# Side-chain swaps in a nanobody against a Bifidobacterium helix-turn-helix regulator

A tyrosine flanked by two glycines, in a loop between helices, marks this site on the target, a helix-turn-helix transcriptional regulator from Bifidobacterium. The binder is a 118-residue nanobody. All structures, and every verdict on whether binding rises, falls or holds, are computed rather than measured.

Target: MSEPAMDDLRRLVVDLDRDLAGLRDVVGVRRSVALADGDCDVSVTAIGANLLRLRDPVCTQAQLAQMMRRDGYKWSASTVWAIETGQRNLRLDEAVRVVQHLGYGVDALFELISPVKAGGES

Starting binder: QVQLVESGGGLVRPGGSLRLSCAASGSVSNIYSMGWYRQAPGKQRELVARINRDGNIYYADSVKGRFTISRDNAKNAVYLQMNSLKPEDTAVYYCNANVYYRRAEFYWGQGTQVTVSS

Structure prediction before any mutation:
């Protein structure tokens, strides 16, 4: 994917995040979307657990942080740990780069908001 | 289904070189990235190098500058040129392919032994 196409994708991701917030306001849905539907879970803790699930077979926390630093992010192994334990939000722009560094396309963003199951935890 | 076959492992003295090859077959159109992992006895499997469809490449710090990953898209193959080999590079090397079509899937080869010793 070319650099201009990546810039367009980044803008689309930011726009979707804004639109989703607006939709939650319209339908009266709070941050409890994960409580109302088993199809996705957008909580900080669920996203962190899904990142751990996707990262663990692929690379270490330090290796992922290194890949993110090559993109200009100020990440360390502890940054990844904080995200994975639900103590730090994963921004949408960060999530796009993360799934690409883990060896997937942007479609894998949906893996980050998958429902967390007892059998699926690391 | 994706099948991966590695070749090119062997025994080499420190400072020597080896070239690993991995060919993918089966449903190869959904492969986003291919790479190499290694596992030494008693240790966890670790990522050594990865090359994505868009050409983005990752190297572990321990091999950067000594190893080169490359890809032949026509053959659905990935290669690892390993130079300046050290005893610490001794491991079974596994080819990997990451696939995404509805969910993330990881495919592994059977592994090829690389031994670096005097």

Numbering is sequential along each chain, not by an antibody scheme. The tyrosine is target Y104, which the binder's CDR1 and CDR3 loops both touch. Each design modifies the parent sequence, the best so far, and only predicted improvements are carried forward.

Design 1. N98→E/Y100→K changes two CDR3 residues that rest on target Y104 and hydrogen-bond to the target backbone, at L102 and D107 respectively. Following these swaps, the binder is predicted to bind more weakly. No reliable pose emerges, but charged groups may be costly to bury beside the target's ring.

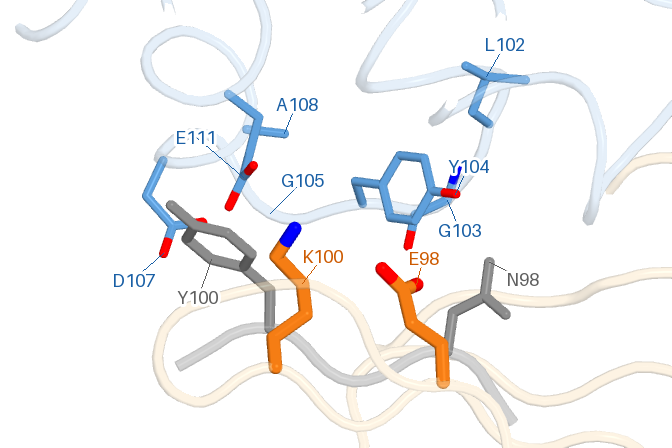
N98→E/Y100→K beside target L102, Y104 and D107, with old side chains gray, new ones orange and target residues blue. The close-ups each come from a single predicted structure, whose polar contacts are dashed; only those that persist from model to model count as bonds in the text.

Design 2. Y59→H/N98→D alters CDR2's Y59, whose backbone bonds to target R70, and N98, the partner of target L102. This binder should bind less avidly than the parent sequence. Its placement is uncertain. Aspartate, like glutamate, lacks asparagine's hydrogen-bond donor, which the target backbone may need.

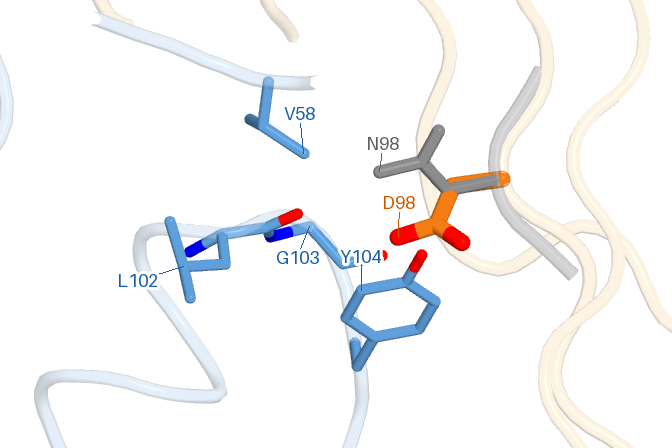
N98→D laid onto the parent pose, near target L102, G103 and Y104.

Design 3. A104→S/F106→T replaces two CDR3 residues lying against target Y104; the phenylalanine also covers target P57 and V58. After these swaps, the modelled hold is looser than the parent's. The new contacts are unresolved, though hydroxyl groups plausibly suit this nonpolar patch poorly.

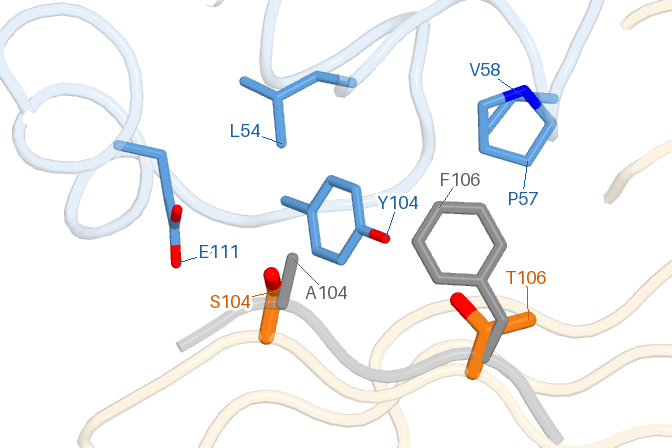
A104→S/F106→T laid onto the parent pose, near target P57, V58 and Y104.

Design 4. D54→G/A104→V pairs a CDR2 position lacking steady contact with the alanine that touches target Y104 and bonds through its backbone to target E111. Predicted binding is weaker. No dependable pose results; valine may crowd its neighbours, or glycine may loosen CDR2.

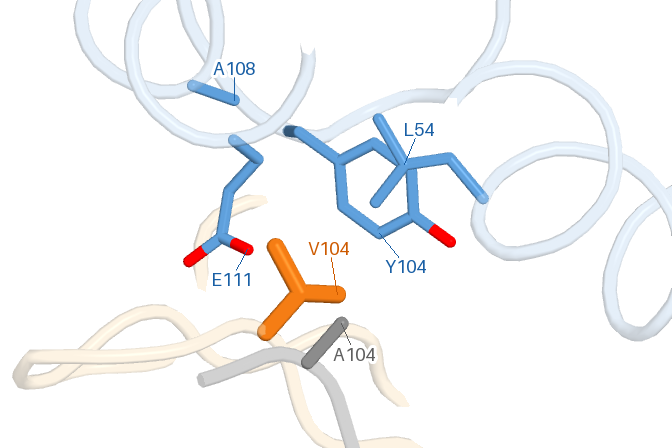
A104→V with target L54, Y104, A108 and E111.

Design 5. R50→H/Y58→W falls in CDR2, where R50 grazes target V58, H101 and G103, while Y58 bonds to target Q63 and leans on target M67. The binder should bind less avidly than the parent sequence. With the pose unsettled, excess bulk from tryptophan is only one possible cause.

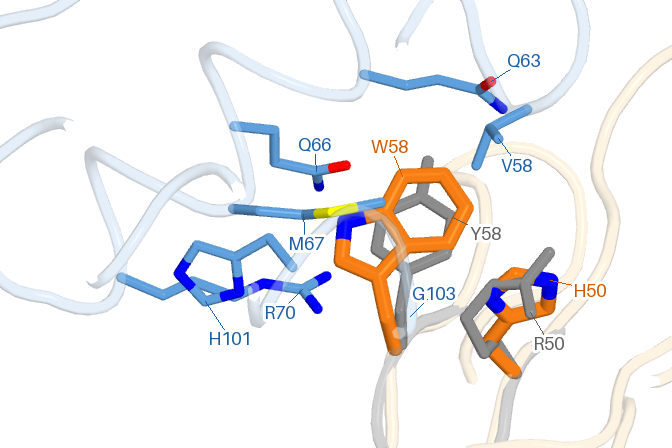
R50→H/Y58→W laid onto the parent pose, near target Q63, M67 and H101.

Design 6. D54→Q/I57→F changes two CDR2 residues, neither in lasting contact with the target. Afterwards, the binder is expected to hold on more loosely than its parent. It cannot be placed reliably, and the contacts do not explain the loss.

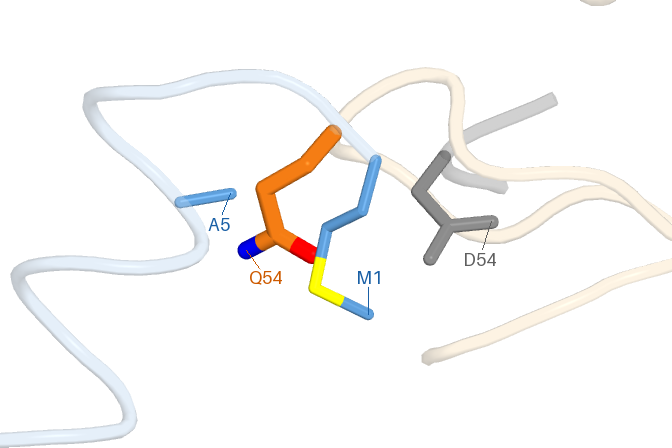
D54→Q with target M1 and A5.

Design 7. Y32→L/R103→H replaces the CDR1 ring lying across target G103, Y104 and G105, and a CDR3 arginine near the like-charged target R53. Following the swaps, computed binding weakens. The geometry is unclear, but losing a flat ring against the glycines may outweigh any relief of repulsion.

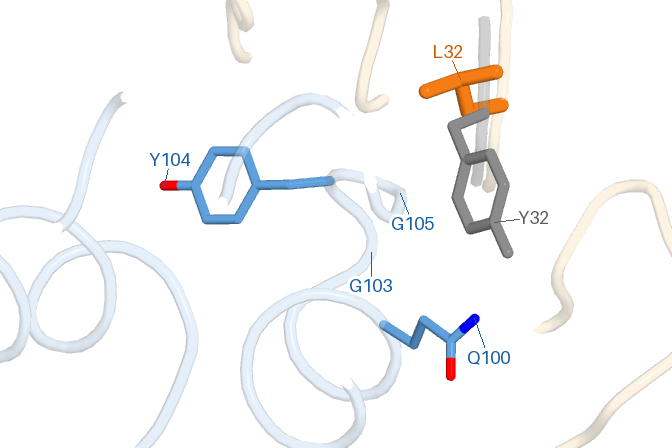
Y32→L beside target G103, Y104 and G105.

Design 8. S33→A/Y58→F removes two hydroxyls: CDR1's S33 bonds to the backbone of target G103, and Y58 to target Q63. This binder should bind more avidly, and it becomes the parent sequence. A33 still meets target G103 and F58 target M67. Binder N98 gains contact with target G103 as Y32 loses it, and binder F106 leaves target Y104. Perhaps one or both hydrogen bonds fail to repay the cost of shedding water.

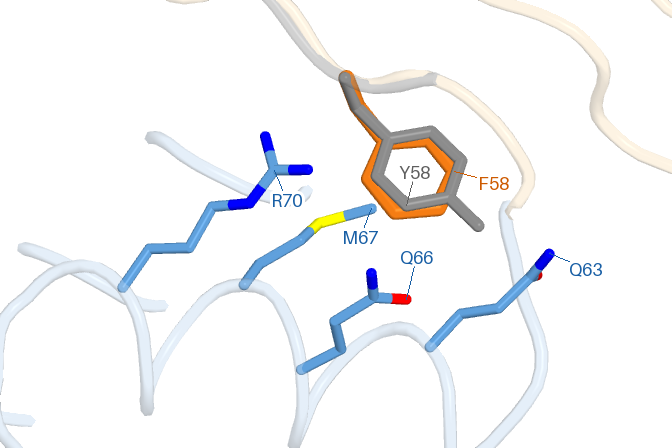
Y58→F near target Q63 and M67, with the old binder laid onto the new pose.

Design 9. F58→S/Y59→H replaces the ring on target M67 and its neighbour, which now only brushes target R70. After these swaps, the predicted hold is far looser than the parent's. No trustworthy pose is available, but serine is probably too small to cover the methionine.

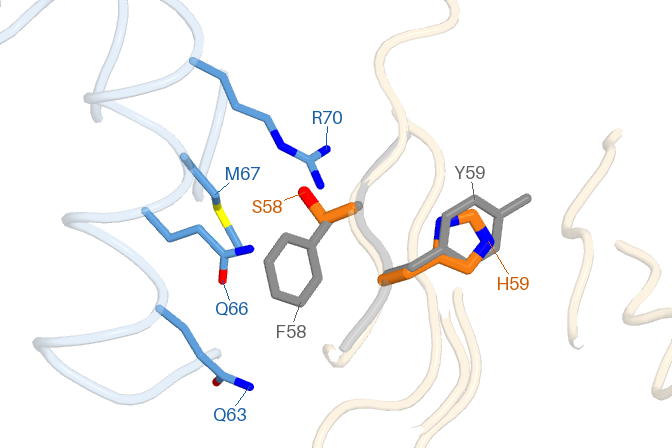
F58→S/Y59→H laid onto the parent pose, near target Q63, M67 and R70.

Design 10. F58→Y/R102→K restores the hydroxyl to the ring on target M67 and changes a CDR3 residue skimming target E111. The binder is predicted to bind about as strongly as before, so the parent stays. Both contacts persist, suggesting that the ring matters more than its hydroxyl.

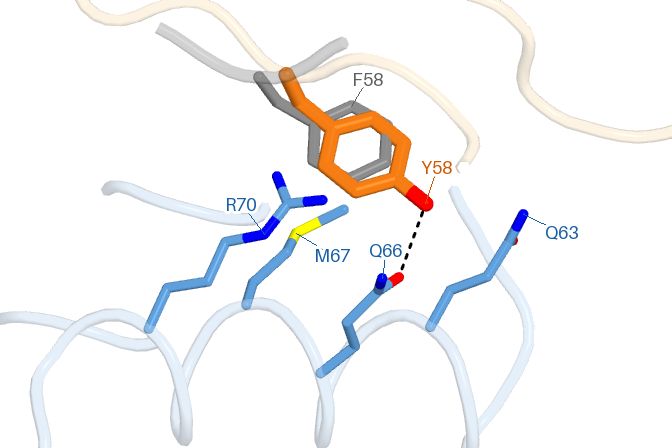
F58→Y with target Q63, Q66, M67 and R70.

Design 11. R102→G/F106→I changes the arginine at the edge of target E111 and the phenylalanine on target V58. The binder should bind more avidly than the parent sequence, and both swaps are kept. I106 sits on target P57, while G102 stays peripheral. A better nonpolar fit or an easier CDR3 turn could be responsible.

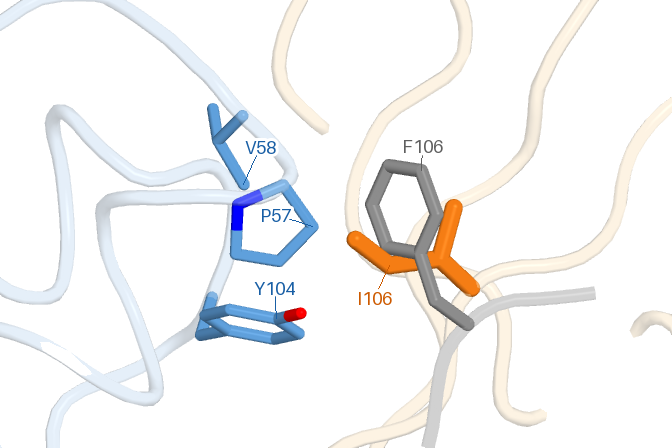
F106→I beside target P57, V58 and Y104.

Design 12. N52→P/A104→L alters a CDR2 asparagine bonded to the backbone of target Q100 and the alanine against target Y104 and E111. Afterwards, the modelled grip is far looser than the parent's. Proline loses its bond, and leucine keeps target Y104 but loses both packing and the backbone bond to target E111. New bonds from binder L47, R50 and N56 apparently cannot compensate.

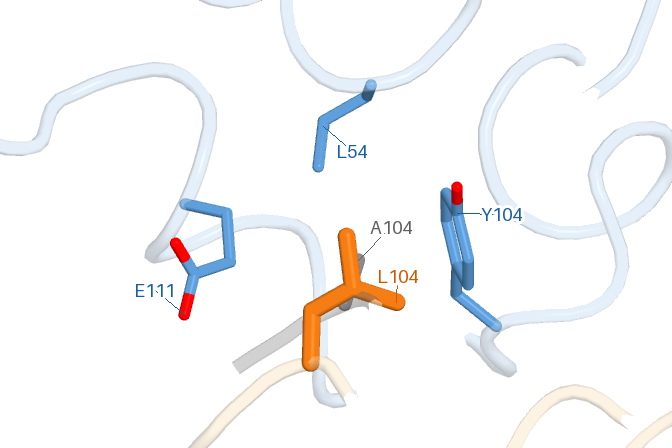
A104→L with target L54, Y104 and E111.

Design 13. Y100→F/R103→Q changes the tyrosine spanning target D107, A108 and E111, and an arginine grazing target E111. Following these swaps, predicted binding is weaker. F100 keeps the packing and adds target Y104, but cannot bond to the backbone of target D107. Q103 remains marginal, so the missing hydroxyl is the likelier cause.

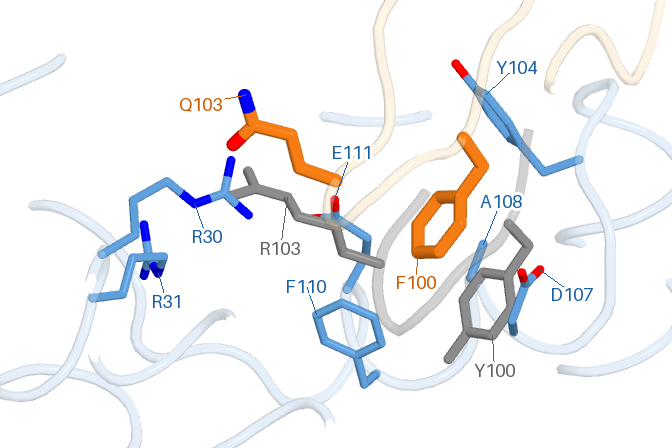
Y100→F/R103→Q with target Y104, D107, A108 and E111.

Design 14. F58→S/G102→Y replaces the ring now covering target Q63, Q66 and M67, and the glycine near target E111. This binder should bind far less avidly than the parent sequence. The pose shifts: S58 scarcely reaches the helix, Y102 meets target R31, and N52 loses its bond to target Q100. The lost ring is again a suspect, although the new tyrosine may contribute.

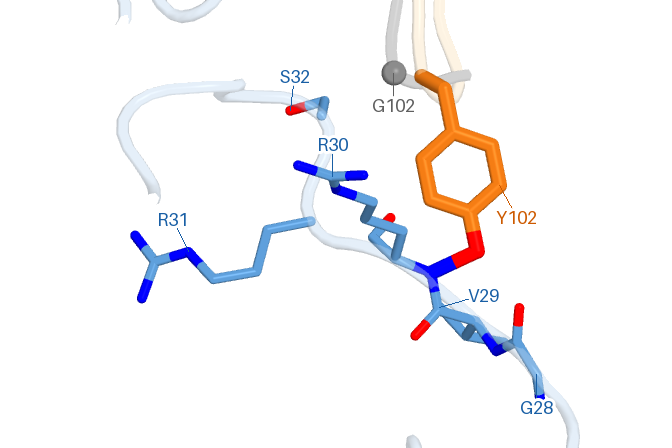
G102→Y near target R30 and R31, with the old binder laid onto the new pose.

Design 15. M34→R/E105→R changes a CDR1 residue without steady contact and a CDR3 residue that brushes target Y104. After these swaps, the binder is predicted to hold on more tightly, and it becomes the parent sequence. Neither arginine adds a contact, so the interface leaves the gain unexplained.

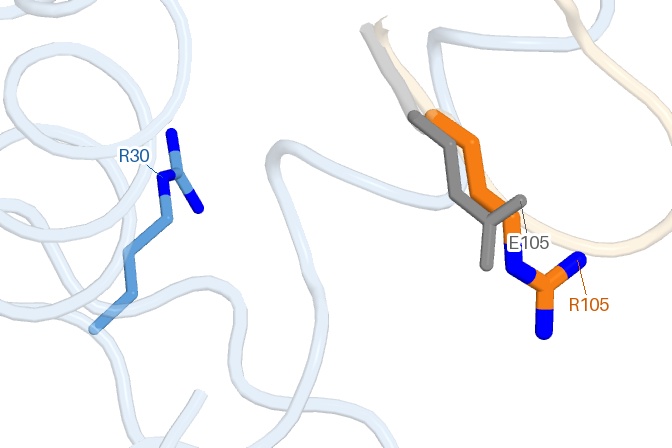
E105→R with target R30.

Design 16. R53→S/V99→A alters a CDR2 arginine with no regular partner and a CDR3 valine lightly touching target Y104. Computed binding is about as strong as before, and the parent stays. Binder I106 gains target Y104, while R50 loses its bond to target H101 and A104 its packing against target E111. These changes may cancel.

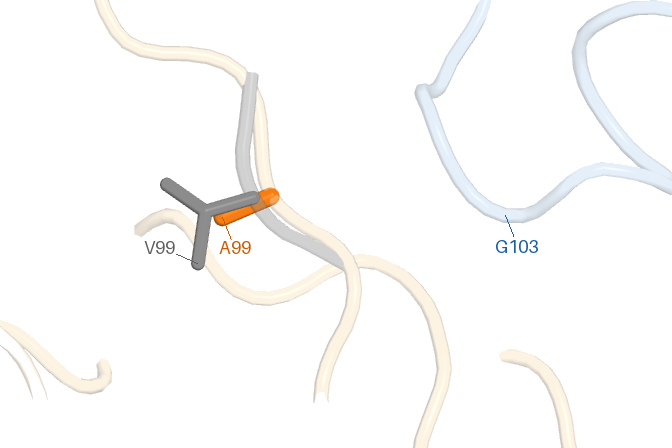
V99→A near target G103, with the old binder laid onto the new pose.

Design 17. N52→I/V99→A combines the same valine swap with replacement of the asparagine bonded to target Q100. The binder should bind about as avidly as the parent sequence, which is retained. I52 rests on target H101, and binder D54 forms a salt bridge with target R97. Such gains may offset the lost bonds, including binder D61's to target Q66.

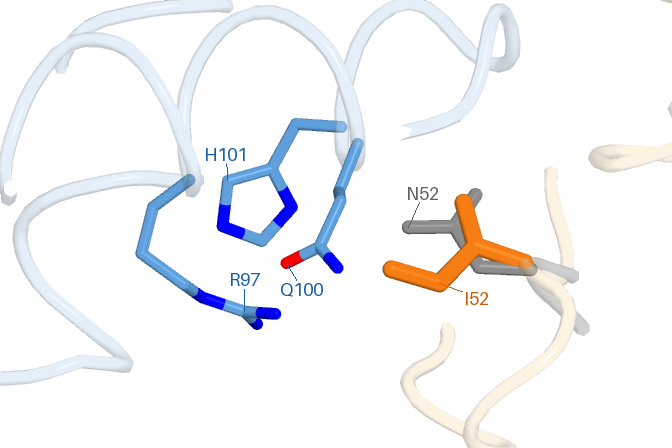
N52→I near target R97, Q100 and H101, with the old binder laid onto the new pose.

Design 18. Y100→V/G102→Y replaces the tyrosine bonded to target D107 and the glycine beside target E111. Afterwards, the predicted hold is far looser than the parent's. V100 touches target Y104 and D107 but loses the bond and the reach to target A108 and E111. Y102 bonds to target R24, seemingly a poor substitute.

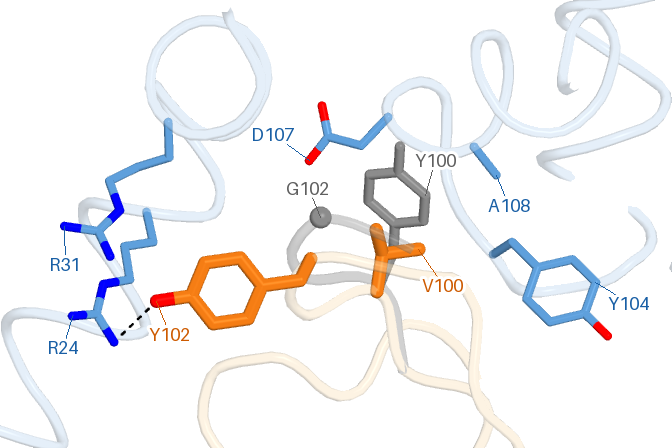
Y100→V/G102→Y near target R24, Y104 and D107, with the old binder laid onto the new pose.

The best overall is design 15, carrying S33→A/M34→R/Y58→F/R102→G/E105→R/F106→I. It is predicted to bind far better than the starting binder, with moderate confidence in the modelled interface.

Final binder: QVQLVESGGGLVRPGGSLRLSCAASGSVSNIYARGWYRQAPGKQRELVARINRDGNIFYADSVKGRFTISRDNAKNAVYLQMNSLKPEDTAVYYCNANVYYGRARIYWGQGTQVTVSS

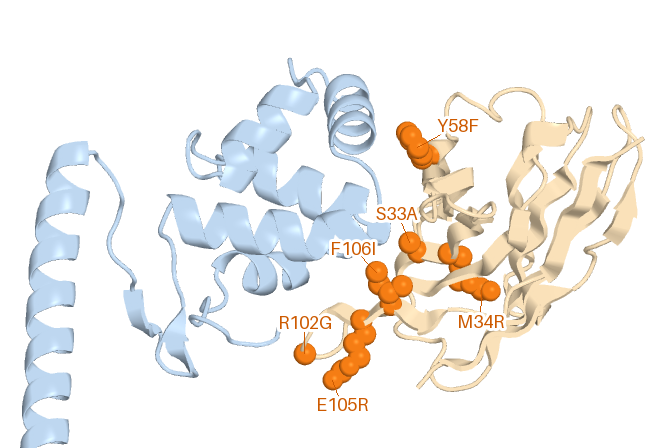
The final complex, with the target pale blue, the binder pale orange and side chains that differ from the start as orange spheres.

The predictions favor a binder that surrounds the target's Y104 loop and bonds to the nearby backbone, though paired swaps make each single-position preference an inference. Binder N98 and Y100 supply bonds to target L102 and D107, and Y37 and R50 supply others to target V58 and H101. Binder N52's bond appears replaceable by isoleucine packing.

For packing, they favor binder Y32 and a small residue at 33 against the loop, alanine at 104, and a nonpolar residue such as isoleucine at 106. Binder position 58 suits phenylalanine or tyrosine over target M67. The binder changes to avoid are acids at 98, loss of tyrosine at 100, serine or tryptophan at 58, proline at 52, tyrosine at 102, and larger or more polar side chains at 104.